# Nanobody substitutions at the surface of an OmpH family protein

The target was an OmpH family outer membrane protein from Flavobacteriaceae.

Target sequence: MKITALLLFLTLTFSHAQQYPPVTDGSKAIEAKADSISDAYDRELAMTAKQKALFKLKVEDYLIRRQKVESMYDGREELTALVELQAQETLDMNDILTRIQMQVYKKIKPEIQPLKIVKQK

Starting nanobody, numbered sequentially: QVQLVESGGGLVQAGGSLRLSCTASGRISSDYIMAWFRQAPGKERDRVSAILEGPPLTWYHDSVKGRFTISRDNAKNTVYLQMNSLKPEDTAVYYCAAARFDLSRPKPKFGYWGQGTQVTVSS

This is the structural model for those sequences.
């Protein structure tokens, strides 16, 4: 009985850890990436809870738009479209962030959201 | 399950126009990439144009830019290819194809195909 209770406790903690498999659903992966990006910005921007909620939704929207661009285009056309998309996202953040926050946002964006990940091969 | 039916092909003189239609059955919604491919005798099948919604994204092969226009009517579950200023080299069987847009996949996989419609452009 005591061994069974100990095994149940270990099973619950072990099952909880094993219930977080890698995100295999594309929409869940986008949501998780938006969370990570928003947290990285928040460390520098000190957003209010309302700002951060709106910011995360905006990031998620543009991650989906980026995936659509990558699905449709290759090479130079893809790069051009991604540049335009990144500029649109930055303009949209004016509706969420203060002027001071926007200055920091623009400065750190190339590090947190690099335009292109260089791939060999 | 998706089934695609093309129409609008035919014989036309160089400089002429044709409009191809592709009507889908089943679940062709805004989350599908719709494309037109063409295959000339003895050649490989090439993508001519593609469209994805939200906002609308369109793609054209360089050989058809400015002459062909792809459009989509989601209410009718139909994709169109307006072909203007046709040239003899546009002669081919034109296929409608669909790929479900998939957030986990970097490039589309076209798994649904129509039977094709012949376009012949005479000199």
């Amino acid at each position: 009985m005591k061994i069974t209770a100990l095994l149940l406790f270990l099973t619950l903690t072990f099952s909880h850890a094993q219930q977080y498999p890698p995100v295999t659903d594309g929409s869940k992966a986008i949501e998780a990436k938006a969370d990570s990006i928003s947290d990285a910005y928040d460390r520098e921007l000190a957003m209010t809870a309302k700002q951060k909620a709106l910011f995360k939704l905006k990031v998620e929207d543009y991650l989906i738009r980026r995936q659509k661009v990558e699905s449709m285009y290759d090479g130079r056309e893809e790069l051009t479209a991604l540049v335009e998309l990144q500029a649109q996202e930055t303009l949209d953040m004016n509706d969420i962030l203060t002027r001071i926050q926007m200055q920091v946002y623009k400065k750190i964006k190339p590090e947190i959201q690099p335009l292109k990940i260089v791939k060999q091969k | 399950q998706v089934q695609l039916v093309e129409s609008g092909g035919g014989l036309v003189q160089a400089g002429g126009s044709l409009r191809l239609s592709c009507t889908a059955s089943g679940r062709i919604s805004s989350d599908y990439i719709m494309a037109w491919f063409r295959q000339a005798p003895g050649k490989e099948r090439d993508r001519v144009s593609a469209i994805l919604e939200g906002p609308p994204l369109t793609w054209y092969h360089d050989s058809v830019k400015g002459r062909f226009t792809i459009s989509r009517d989601n209410a009718k579950n139909t994709v169109y290819l307006q072909m203007n200023s046709l040239k003899p080299e546009d002669t081919a069987v034109y296929y409608c194809a669909a790929a479900r847009f998939d957030l986990s996949r970097p490039k589309p996989k076209f798994g649904y195909w129509g039977q094709g419609t012949q376009v012949t452009v005479s000199s």

All structures were computed, and effects on binding were inferred from those models rather than measured.

## Contacts from CDR2 and CDR3

The first trial combined L52Y, L57H and R105K and was predicted to weaken binding greatly. In CDR2, Leu52 and Leu57 had both rested against target Lys68 and Met72, whereas CDR3 Arg105 only grazed target Gln67. The variant could not be placed reliably, perhaps because rigid, more polar rings fitted poorly where the leucines had been. The starting design remained the current lead.

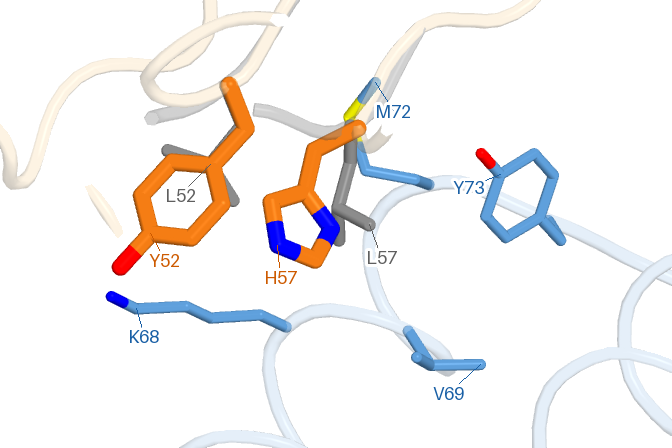
L52Y and L57H overlaid on the earlier pose near target Lys68, Val69, Met72 and Tyr73, with old side chains gray, new ones orange and target residues blue. Throughout, dashed lines are the polar contacts of just the one model drawn; the text counts only contacts that most of the models share.

G54Q with L103N gave a poorer predicted binder. The Gly54 backbone had hydrogen-bonded to target Lys68, and Leu103 had lain against target Gly26 and Ile64. The new pose was uncertain, but a polar asparagine may have been a poor replacement in that nonpolar contact.

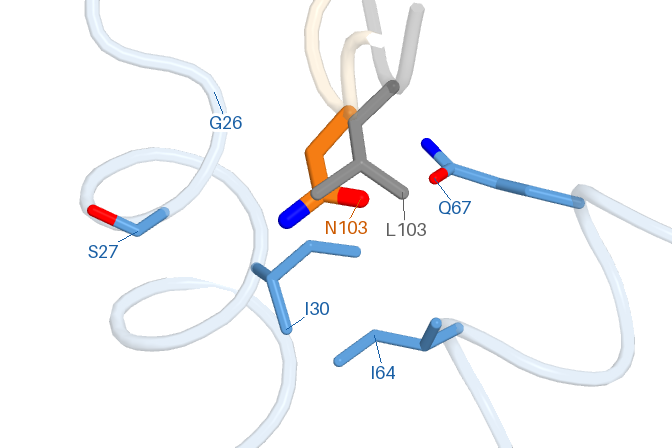
L103N beside target Gly26, Ser27, Ile30, Ile64 and Gln67.

## CDR3 beside target Ser71

The predicted effect of R105I and P108R was strongly negative. Arg105 had been peripheral, but Pro108 had sat against target Ser71. Proline restricts the backbone, so replacing it may have loosened CDR3, although no dependable complex emerged to show this.

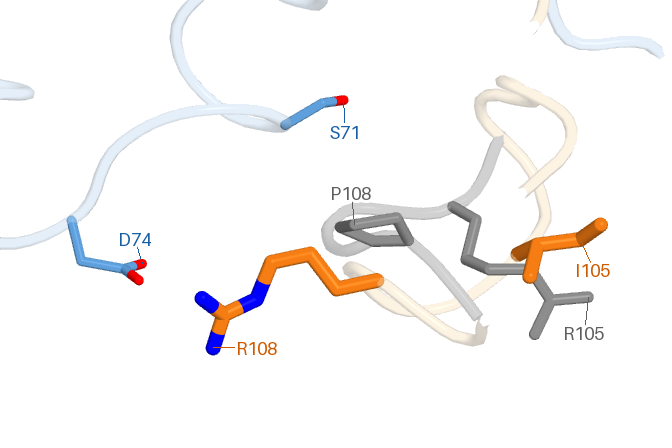
P108R and R105I superimposed on the earlier pose, with target Ser71 and Asp74.

S104N with P108W also made a much poorer predicted binder, with no well-defined placement. Ser104 had only brushed target Gly26, which made the exchange of compact Pro108 for a bulky indole the likelier cause.

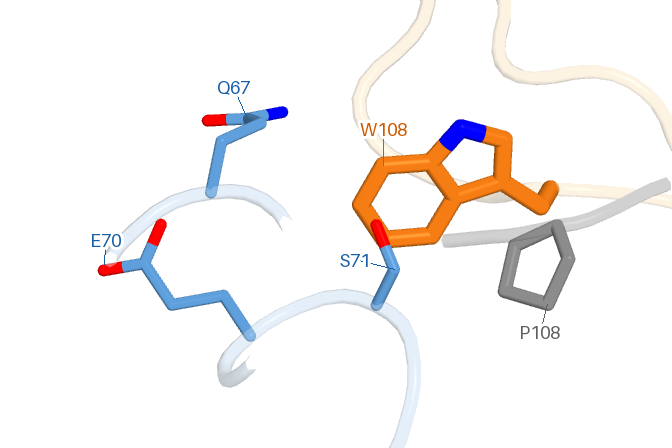
P108W laid onto the earlier pose near target Gln67, Glu70 and Ser71.

Pairing F101S with P108M was predicted to weaken binding sharply and left the pose unresolved. Phe101 had covered target Gln67, Lys68 and Ser71, so both substitutions altered neighbours of that serine. Loss of the proline was common to these trials, but was never tested alone.

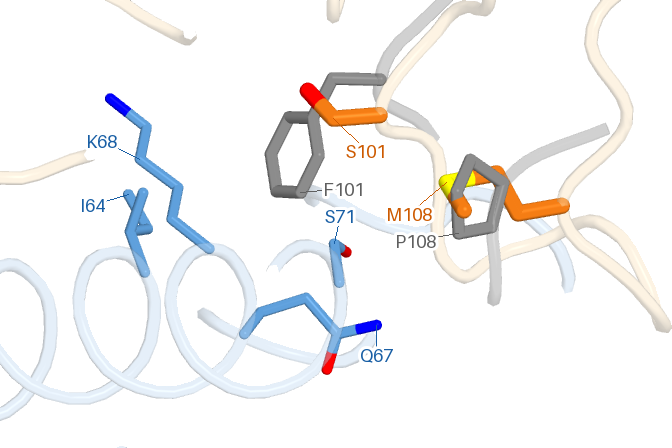
F101S and P108M on the earlier pose, beside target Ile64, Gln67, Lys68 and Ser71.

## Residues around target Lys68

For L52Y with F101N, the predicted effect was heavily negative. Leu52 and Phe101 had both met target Lys68, whose long carbon stem offers a nonpolar surface. Enlarging one while making the other small and polar may have spoiled that fit, though the model was too uncertain to tell.

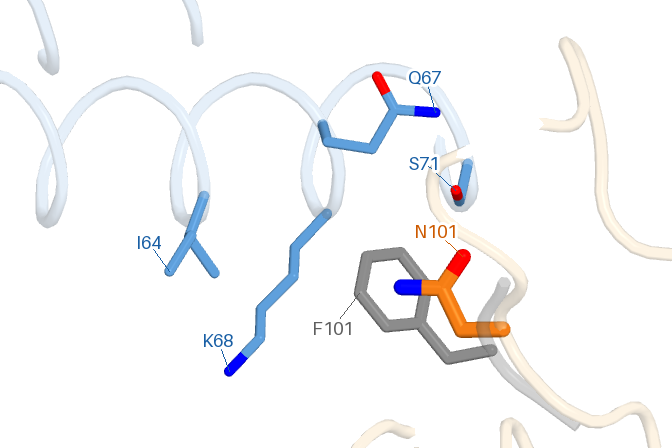
F101N overlaid on the earlier pose with target Ile64, Gln67, Lys68 and Ser71.

G54S, L57P and T58N together yielded a far poorer predicted binder without a trustworthy pose. The backbones of Gly54 and Thr58 had hydrogen-bonded to target Lys68 and Tyr73, respectively, while Leu57 spanned target Lys68, Val69, Met72 and Tyr73. Proline would offer less reach and might distort this stretch of CDR2.

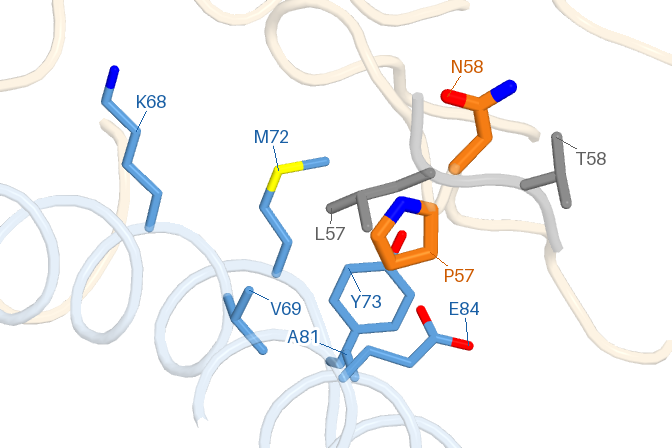
L57P and T58N with target Lys68, Val69, Met72, Tyr73, Ala81 and Glu84.

The next trial, F101Y with L103F, was predicted to weaken binding substantially. It enlarged the CDR3 side chains that had contacted target Lys68 and Ile64, respectively. Crowding from the combination was plausible, but no reliable structure supported it, and the starting design was still the current lead.

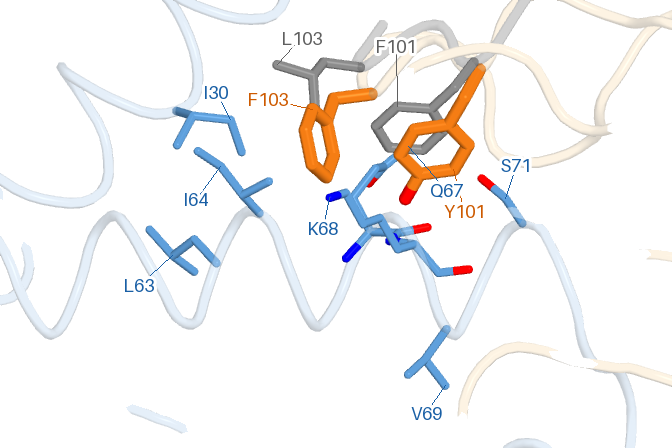
L103F and F101Y on the earlier pose, among target Ile30, Leu63, Ile64, Gln67, Lys68, Val69 and Ser71.

## CDR3 and the flanking target residues

The combination G54Q, S104H and P106R was predicted to strengthen binding. Gln54 kept the backbone hydrogen bond to target Lys68, and His104 leaned against target Asp25, where serine had scarcely reached the surface. Arg106 replaced a marginally engaged proline and formed salt bridges with target Asp74 and Glu78. This charge pairing may have helped outweigh the loss of the bridge from binder Lys107 to Glu78, although no substitution was isolated. All three entered the current lead, and the tolerance of Gln54 pointed to L103N in the second trial.

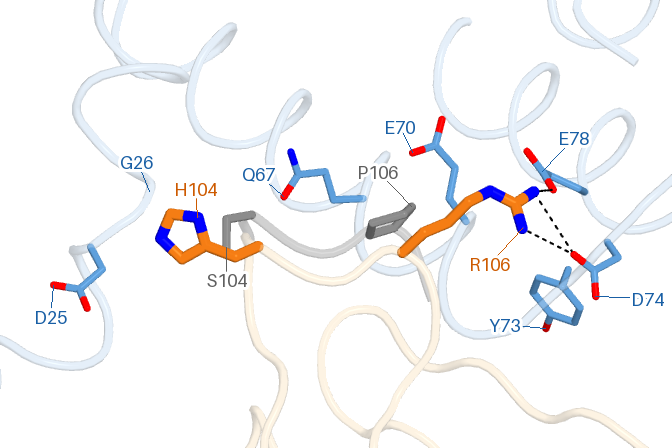
P106R and S104H with target Asp25, Gly26, Gln67, Glu70, Tyr73, Asp74 and Glu78.

L52S, F101S and L103F left predicted binding essentially unchanged. Both serines retained only faint contact around target Lys68, while Phe103 reached target Ala29, Ile30, Leu63 and Gln67. Its broader packing, with a new backbone hydrogen bond from binder Ser30 to target Lys68, may have compensated. Leu52 and Phe101 were thus replaceable in this setting, but the current lead was kept.

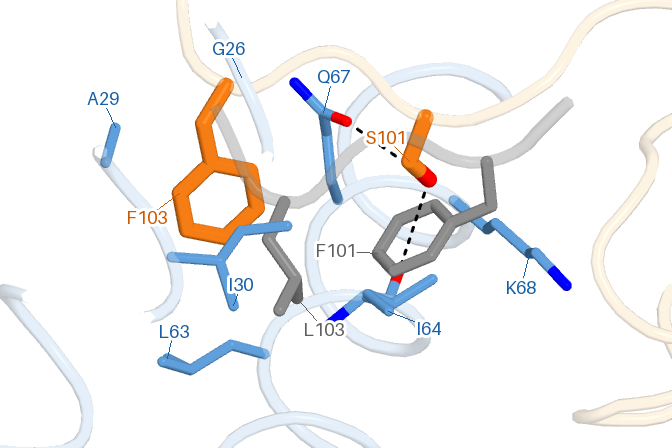
L103F and F101S, with the old binder laid onto the new pose, near target Gly26, Ala29, Ile30, Leu63, Ile64, Gln67 and Lys68.

L52I with R106F had a large negative predicted effect and produced no credible pose. Isoleucine preserved the nonpolar character of the contact with target Lys68 and Met72. Phenylalanine, however, could not replace the salt bridges from Arg106 to target Asp74 and Glu78, the more probable source of the loss.

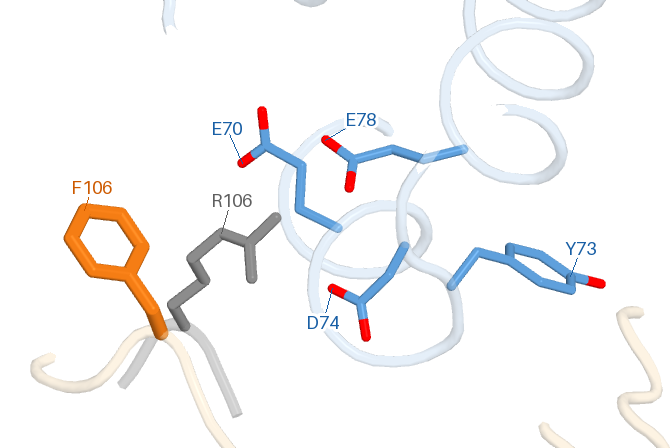
R106F superimposed on the earlier pose beside target Glu70, Tyr73, Asp74 and Glu78.

## The surroundings of target Met72

With L52I and D102I, the nanobody became a better predicted binder, and both substitutions were carried forward. Ile52 kept the leucine's contacts with target Lys68 and Met72, strengthening the case against R106F. Position 102 made no lasting target contact before or after. Binder Trp59 gained contact with target Met72 as binder Ile33 lost it, and the binder Glu53 backbone bonded to target Lys68. These shifts did not clearly explain the gain.

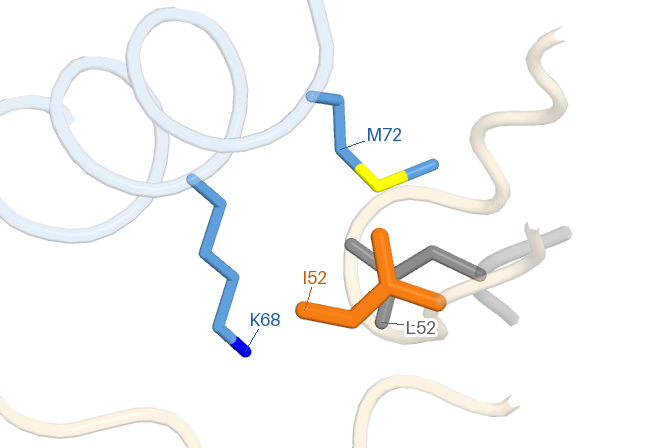
L52I beside target Lys68 and Met72.

A50V and I102Q were predicted to weaken binding severely, leaving the complex ill-defined. Ala50 had lain directly against target Met72, where a branched valine may have lacked room. Ile102 had no steady target contact, but an indirect effect of glutamine could not be excluded.

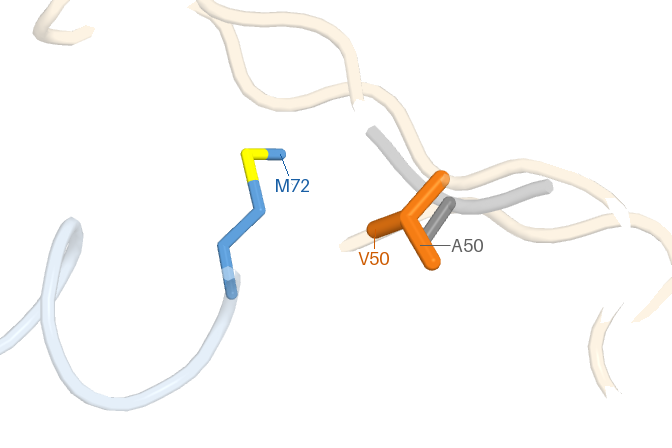
A50V next to target Met72.

The predicted effect of I51F with F110Y was positive, and this variant became the current lead. Position 51 in CDR2 still only skimmed target Met72, and position 110 in CDR3 stayed out of regular contact. Elsewhere, binder Asp31 gained a salt bridge to target Lys68 and binder Ile33 returned to target Met72, while the new Glu53 and Trp59 contacts lapsed. The benefit was presumably indirect, perhaps through repositioned loops.

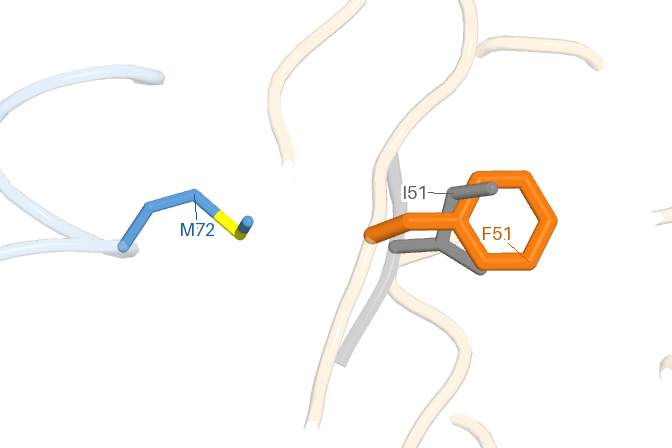
I51F near target Met72.

P55R with P108A gave a much poorer predicted binder and was not retained. The prolines had contacted target Arg65 and Ser71, respectively. No convincing pose resulted, but Arg55 might have been repelled by target Arg65, and both loops may have lost rigidity.

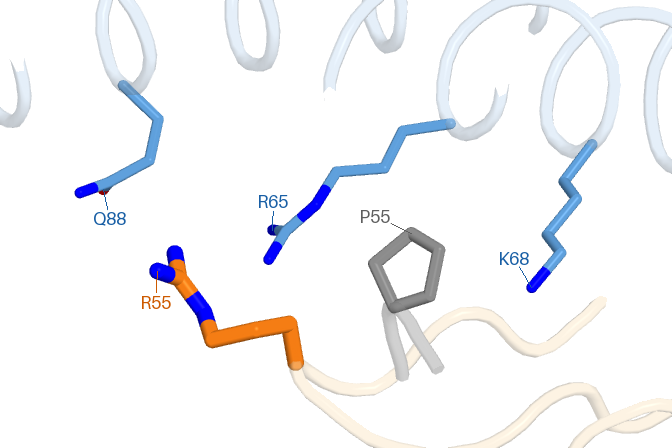
P55R laid onto the earlier pose with target Arg65, Lys68 and Gln88.

## The interface as a whole

The best design carried I51F, L52I, G54Q, D102I, S104H, P106R and F110Y. It was a far better predicted binder than the start, with a moderately confident interface.

Final sequence: QVQLVESGGGLVQAGGSLRLSCTASGRISSDYIMAWFRQAPGKERDRVSAFIEQPPLTWYHDSVKGRFTISRDNAKNTVYLQMNSLKPEDTAVYYCAAARFILHRRKPKYGYWGQGTQVTVSS

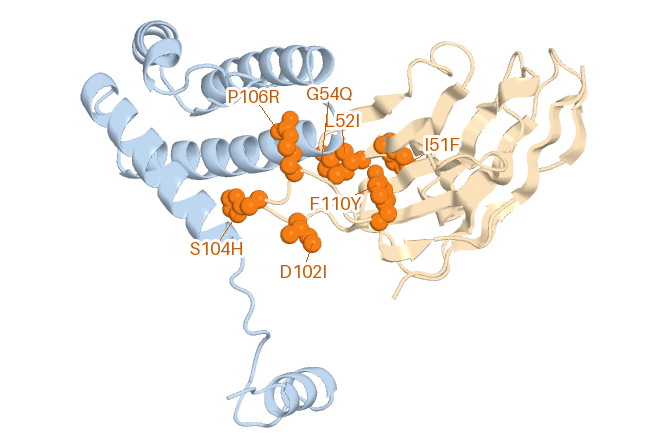
The final complex, with the target pale blue, the binder pale orange and side chains differing from the start as orange spheres.

The predictions favored nonpolar packing around target Met72 and the stem of Lys68, supplied by binder Ile33, a small Ala50, Ile52, Leu57 and Phe101. Charged partners bordered this core: binder Asp31 for target Lys68, binder Lys65 for target Glu77 and binder Arg106 for target Glu78. In CDR3, the models favored a hydrophobic residue at 103 near target Ile30 and Ile64, a hydrogen-bonding His104 beside target Gly26 and Gln67, and Pro108 against target Ser71.

Disfavored designs included those that replaced Pro108 or Leu57, enlarged Ala50, placed tyrosine at 52 or removed the charge at 106. Since substitutions always came in groups, each of these cautions remained an inference.